The target is UBC9, the eukaryotic enzyme that conjugates SUMO to other proteins. Its binding site here is made largely of loops, bordered by strands and the start of a helix.

Target sequence: MEERKSWRKDHPHGFVAKPMNMQDGTQNILSWECVVPGKEGTIWATARVPLTMTFTDDYPSKPPVCKFNLIPSTGKPLFHPNVYPSGKICLSLLDADKGWRPSLTIKQLLLGIQALLDDPNNSDPAQEEPYRIFANDRVRYERMVKAQVALLQG

Starting minibinder, 71 residues: RPLSPLLEEFVLDMLDETVVPAFPVLMYRALRRRGAADPERSAAYWRRRFERFKAMTPEEQAAEIARVAAE

Backbone model:
């Protein structure tokens, strides 16, 4: 029998995806805790960016709702042009009208989210200040991302 | 309605065994909706479907997901 690849046995280094534990000790398999590491060679490279992935009632005809967690030390949303103030991630793979397909894997979704970190989409700003700074002051943008990465070490 | 411990562990095993979460999520919801008067029989039925699903190509898996979602 051919060896089967699973998320636990064949996930890229640094990525985490697991069902959330509820306060009563049970697991909620429809709501997952995930961690996306920053890609090597980018200003995000040491970051461990936590997010939640929720399989809503419309899943899989619609994508899961993916939200970056608020930064624990500040309570603010992730500083990124394509992240809404709620933490919701704006990405074509997560849009039913664009790149979403029901057969997409957890790995494909998390790799797409990783790629978004260092490749903001200028066409659809989700947070006004990060977008404005990214568009107009790249030195300041990179400084602010690096400061944020220092808060996302683990 | 909560699943029996047998079925919850079975669903978690399926999620761990596949990279495409749509099938085990749809199965989990179907089991929650219908209840499982016979958990072992339900697990055996869904295990057979899951093994077939894992052997499919990605295109066949997409079609199977659509079919399960319509049930």

All structures and binding effects described here are computed, and none is measured in a laboratory. Each mutant is made from, and compared with, the current lead: the best design so far, initially the starting one.

Is R29L likely to hurt the interaction? Binder Arg29, in helix 2, rests on target Leu30 and hydrogen-bonds to the backbone of Phe55, Thr56 and Tyr59. Yes, it is predicted to hurt. No reliable pose emerges, but leucine's side chain cannot make those bonds, which probably matters.

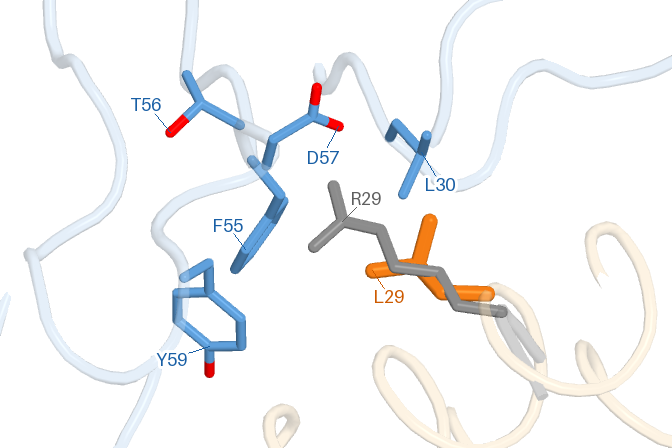
R29L beside target Leu30, Phe55, Thr56 and Tyr59, with the old side chain gray, the new one orange and target residues blue. Only one of the repeated predictions is pictured each time, with dashes for its possible hydrogen bonds; some don't hold up in repeat predictions, and the text doesn't count them.

If we introduce Y28W+R29H, should we expect improvement? Binder Tyr28 lies against target Ile29 and Leu30, next to the backbone-bonding arginine. No, expect a decline. The pose is uncertain and neither swap is isolated, though histidine may be too short to replace arginine.

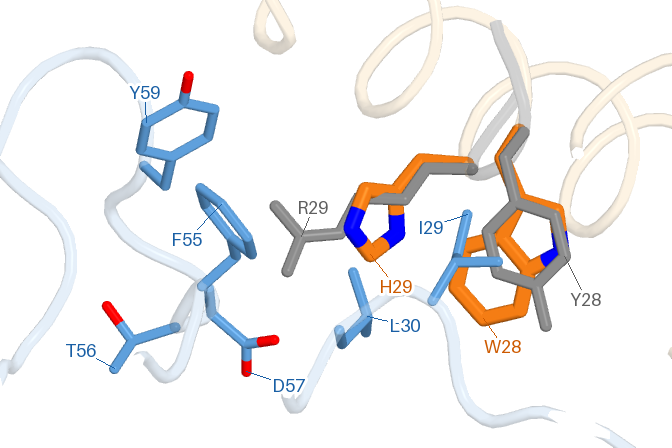
Y28W+R29H near target Ile29, Leu30, Phe55 and Tyr59.

Does A22M reduce binding? Binder Ala22, in helix 2, sits against target Tyr59 and Pro60, its backbone hydrogen-bonded to Tyr59. Yes, predicted binding falls. The mutant cannot be placed with confidence; methionine may be too large for this spot.

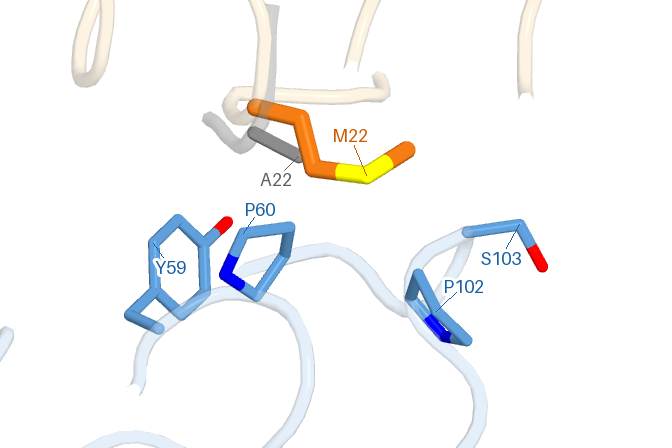
A22M near target Tyr59, Pro60, Pro102 and Ser103.

How does V20S+R29E bind compared with the current lead? The binder's loop residue Val20 touches target Ser103, while its Arg29 bonds to the target backbone. It is predicted to bind more weakly, with no dependable pose. Glutamate cannot donate arginine's hydrogen bonds, although either swap could be responsible.

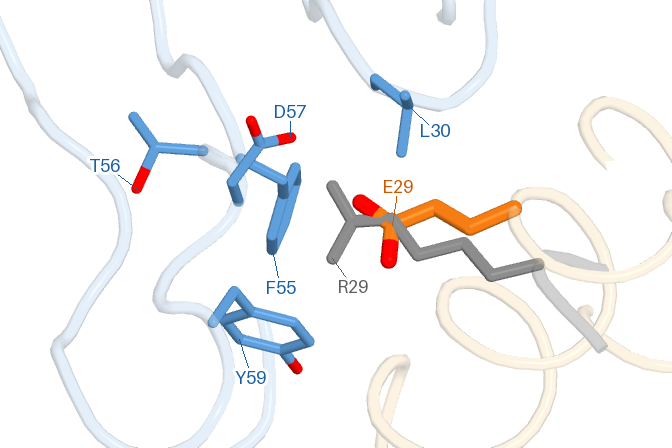
R29E near target Phe55, Thr56, Asp57 and Tyr59.

Is V19D+V25I likely to hurt the interaction? Binder Val19, in the loop, touches target Thr105 and bonds backbone to backbone with Ile106; binder Val25, in helix 2, meets target Phe55 and Tyr59. No, it is predicted to help greatly, and both swaps carry forward. Asp19 keeps the backbone link, adds packing against target Trp7 and Ile106, and hydrogen-bonds to Thr105 and the Lys107 backbone. Ile25 keeps valine's partners. Aspartate suits the exposed amides at the start of a helix, and isoleucine may fill space better, but their contributions cannot be separated.

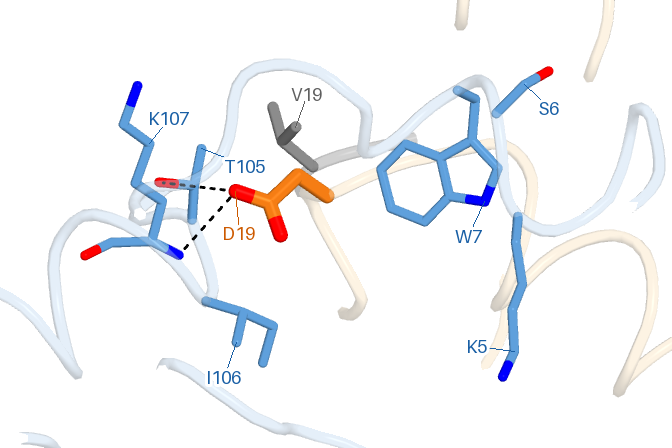
V19D near target Trp7, Thr105, Ile106 and Lys107.

Should we expect T18N to improve the binder? Its loop residue Thr18 has no lasting target contact. No, expect a decline. Asn18 only grazes target Ser6, while binder Asp19 loses its bonds to target Thr105 and Lys107, suggesting a disturbed loop.

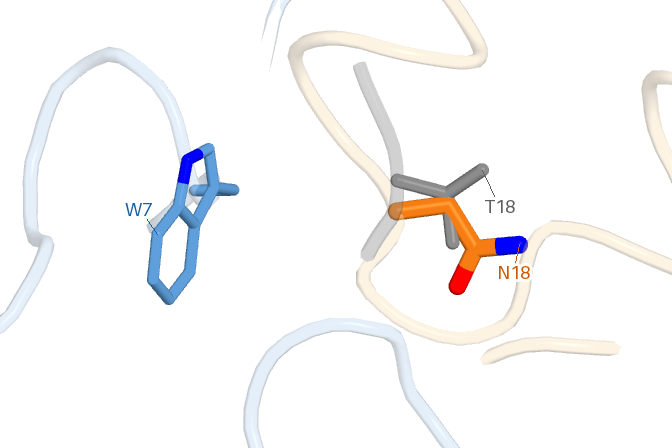
T18N near target Trp7.

Does A62D reduce binding? Binder Ala62, in helix 4, just brushes target Ser103. No, predicted binding increases, and this mutant becomes the current lead. Asp62 forms a salt bridge with target Arg101 and hydrogen-bonds to the side chain and backbone of Ser103, which also gains a bond from binder Pro58's backbone. The carboxylate probably anchors helix 4 to this polar loop.

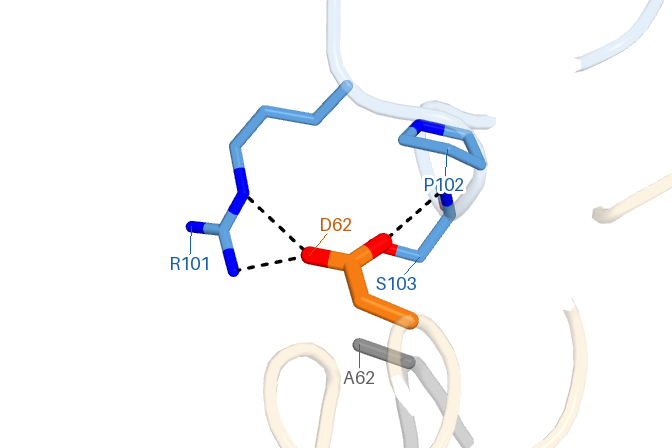
A62D near target Arg101, Pro102 and Ser103.

How does D62W compare with the current lead? It replaces the aspartate bonded to target Arg101 and Ser103. It is predicted to bind far more weakly. Trp62 leans on target Pro102, apparently a poor exchange for the lost polar bonds.

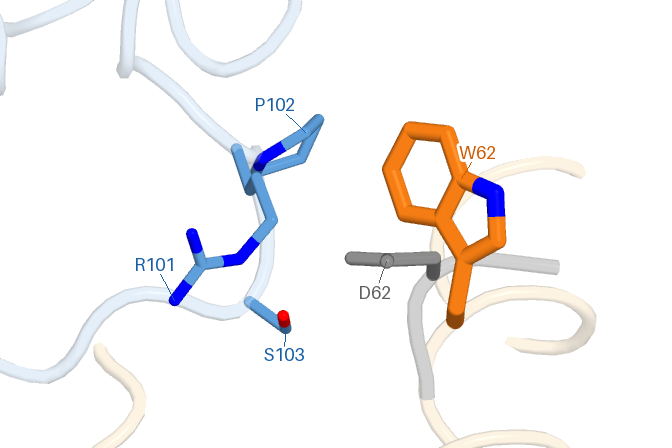
D62W near target Arg101, Pro102 and Ser103.

Is I25N likely to hurt the interaction? Binder Ile25 now nestles among target Leu30, Phe55 and Tyr59. Yes, it is expected to hurt. Asn25 retains only Tyr59, and a smaller, polar side chain probably suits this hydrophobic patch poorly.

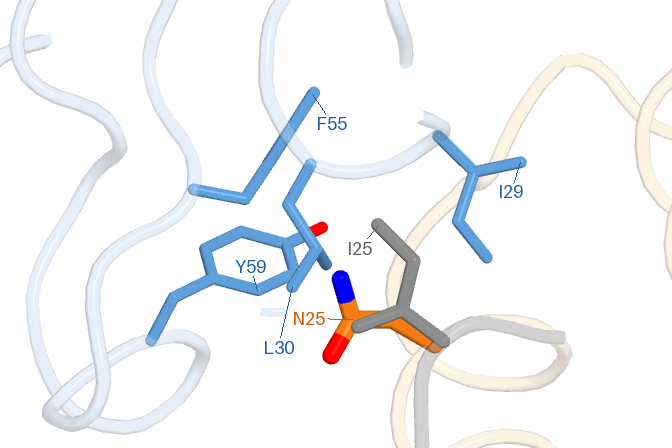
I25N near target Leu30, Phe55 and Tyr59.

If we introduce L12W, should we expect improvement? Binder Leu12, in helix 1, touches target Gln27. No, expect no meaningful change, so leucine stays. Trp12 also reaches target Pro19 and Ile29, but extra packing here seems to add little.

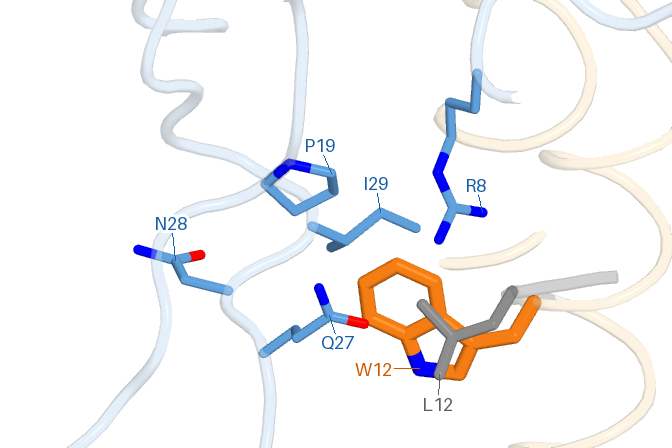
L12W near target Pro19, Gln27 and Ile29.

Does V20F reduce binding? Binder Val20 rests against target Ser103. Yes, predicted binding drops sharply. Phe20 additionally touches target Arg4 and Pro102, but the binder loses its Asp62 salt bridge and Pro58 hydrogen bond. The ring may crowd the neighboring polar contacts.

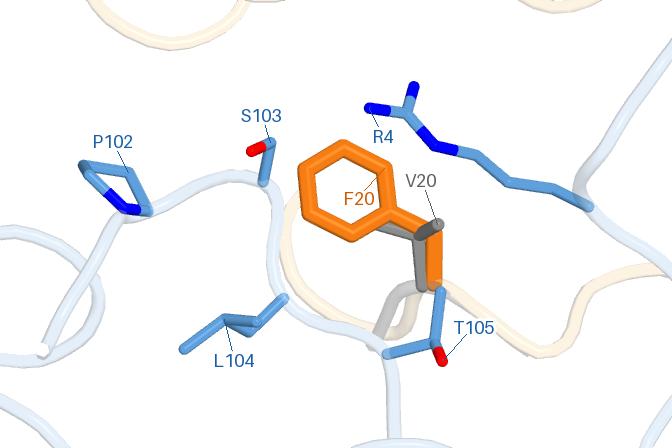
V20F near target Arg4, Pro102 and Ser103.

How does D16E bind compared with the current lead? Binder Asp16, in helix 1, hydrogen-bonds through its backbone to target Ser6. It is predicted to bind about equally and is not kept. Glu16 preserves that bond and adds a salt bridge with target Arg8, perhaps worth little in competition with water.

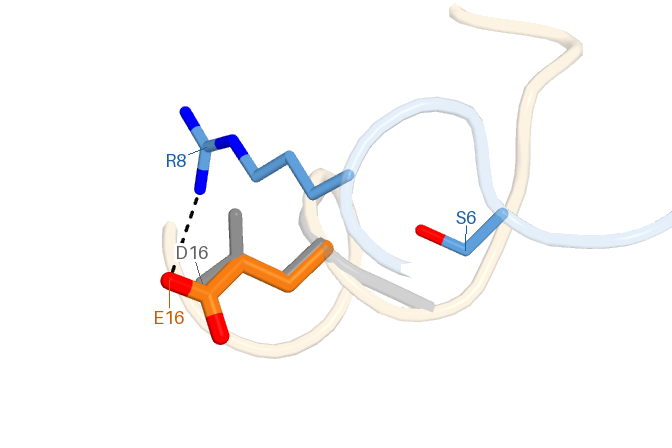
D16E near target Ser6 and Arg8.

Is D16Y likely to hurt the interaction? It replaces the same aspartate, with its backbone bond to target Ser6. No, predicted binding stays about the same, and the current lead stands. Tyr16 trades that bond for contact with target Lys5, suggesting a tolerant position.

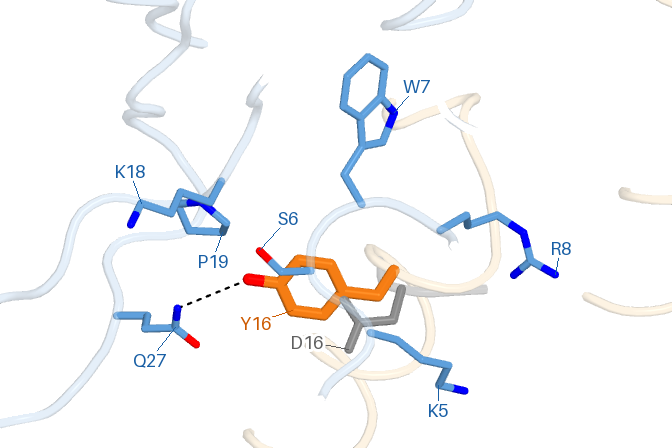
D16Y near target Lys5, Ser6, Trp7 and Arg8.

Should we expect improvement from D16W+T18W? Binder Asp16 bonds to target Ser6, while binder Thr18 has no stable partner. No, expect a decline. Both tryptophans meet target Trp7, and Trp18 spreads across a patch including target Phe15, Ala17 and Ile106. Binder Asp19, however, loses its hold on target Thr105. The added bulk may displace the loop, though neither swap can be blamed alone.

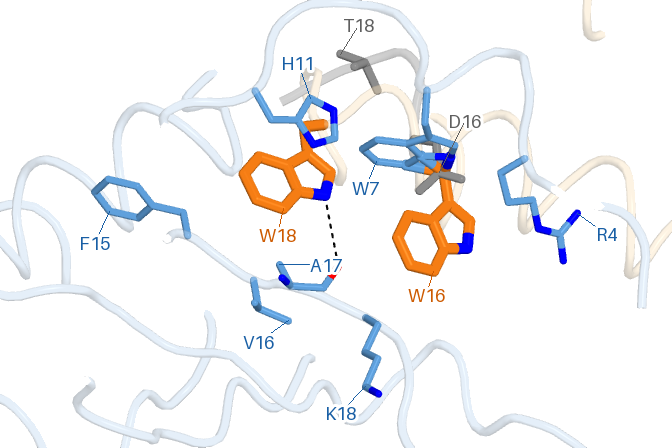
D16W+T18W near target Arg4, Trp7, Phe15 and Ala17, with the old binder overlaid on the new pose.

Does L26K reduce binding? Binder Leu26, in helix 2, lies against target Pro60. Yes, the predicted loss is large. Lys26 still touches Pro60, but binder Asp19 loses its bond to target Thr105, and binder Asp62 its salt bridge. A charge may be unwelcome beside the nonpolar proline, although the local contacts do not explain so large a drop.

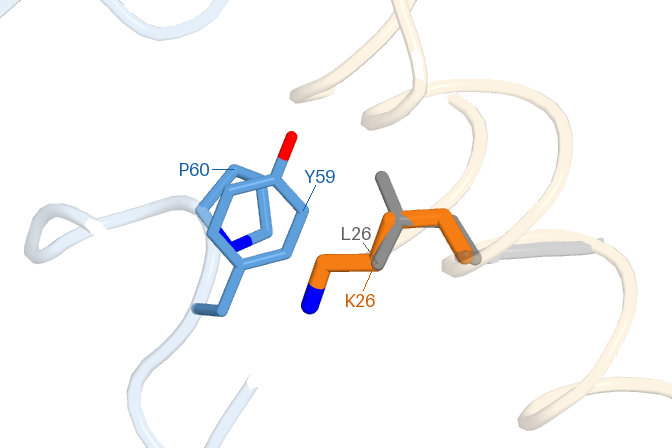
L26K near target Tyr59 and Pro60.

How does A22E compare with the current lead? Binder Ala22 fits against target Tyr59 and Pro60. It is predicted to bind far more weakly. The binder shifts, Glu22 meets target Thr105 and Ile106 instead, and binder Asp19 loses its backbone link to Ile106. Together with the methionine mutant, this suggests room for only a small side chain.

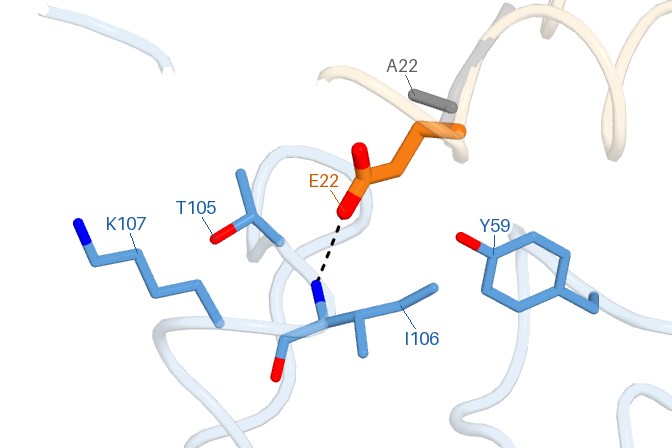
A22E near target Tyr59, Thr105 and Ile106, with the old binder overlaid on the new pose.

Is M27V likely to hurt the interaction? Binder Met27, in helix 2, makes no persistent target contact. No, it is predicted to help, and the swap is kept. Val27 makes none either, and binder Asp19 even loses some hydrogen bonding, including to target Thr105. The contacts do not explain the gain.

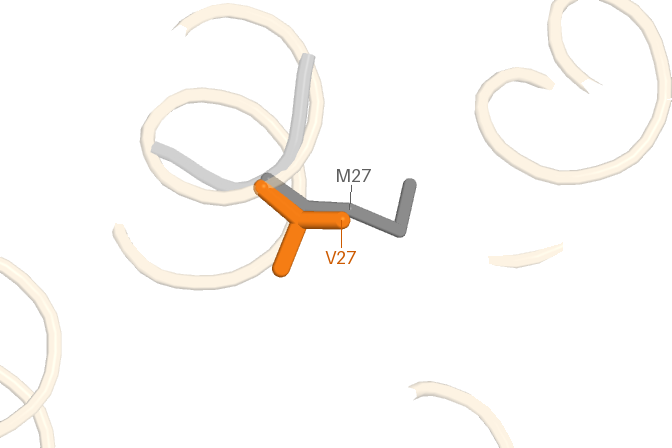
M27V, with no target residue close enough to draw.

If we introduce D62L, should we expect improvement? In the current lead, binder Asp62 hydrogen-bonds to target Ser103, though without the Arg101 salt bridge. No, expect a decline. Leu62 touches target Pro102 and Ser103, but the hydrogen bonds disappear, including binder Pro58's. As with tryptophan, packing seems unable to replace them.

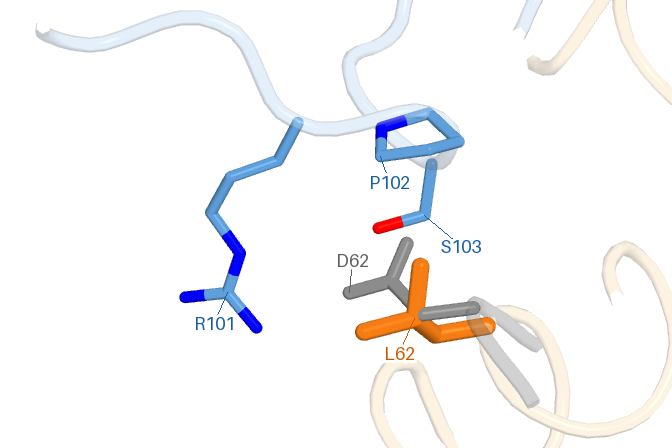
D62L near target Arg101, Pro102 and Ser103.

The best design overall is V19D+V25I+M27V+A62D, which has a confidently modelled interface and is predicted to bind far better than the start.

Its sequence: RPLSPLLEEFVLDMLDETDVPAFPILVYRALRRRGAADPERSAAYWRRRFERFKAMTPEEQDAEIARVAAE

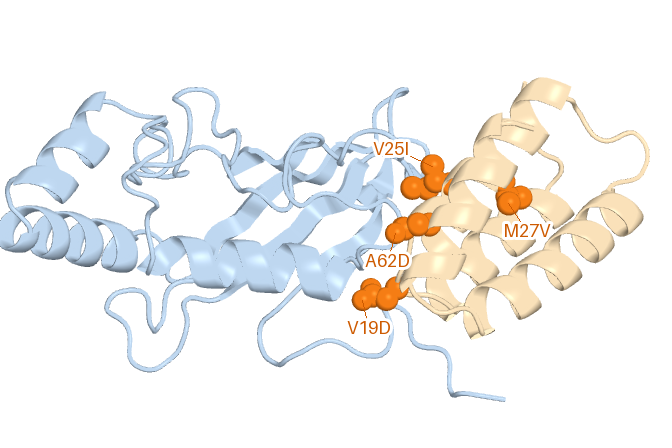
The whole final complex, with the target pale blue, the binder pale orange and side chains that differ from the start as orange spheres.

The predictions favor a closely fitted helix 2 supported by polar anchors. On that binder helix, they favor small Ala22 against target Tyr59 and Pro60, hydrophobic Ile25 and Leu26 over the target's Leu30, Phe55, Tyr59 and Pro60, and binder Arg29 donating hydrogen bonds to the target backbone. The apparent anchors are binder Asp62, facing target Ser103, and binder Asp19, facing target Ile106 and Lys107, although Asp19 is introduced only together with Ile25. Valine is preferred to methionine at binder position 27 for reasons the contacts leave open.

Binder positions 12 and 16 tolerate the single swaps tried, without predicted gain. The predictions argue against bulk at 20 or 22, polar or charged side chains at 25 or 26, replacing Arg29 or Asp62, and disturbing the loop at 18. Added contact tends not to pay when it costs the hydrogen bonds already in place.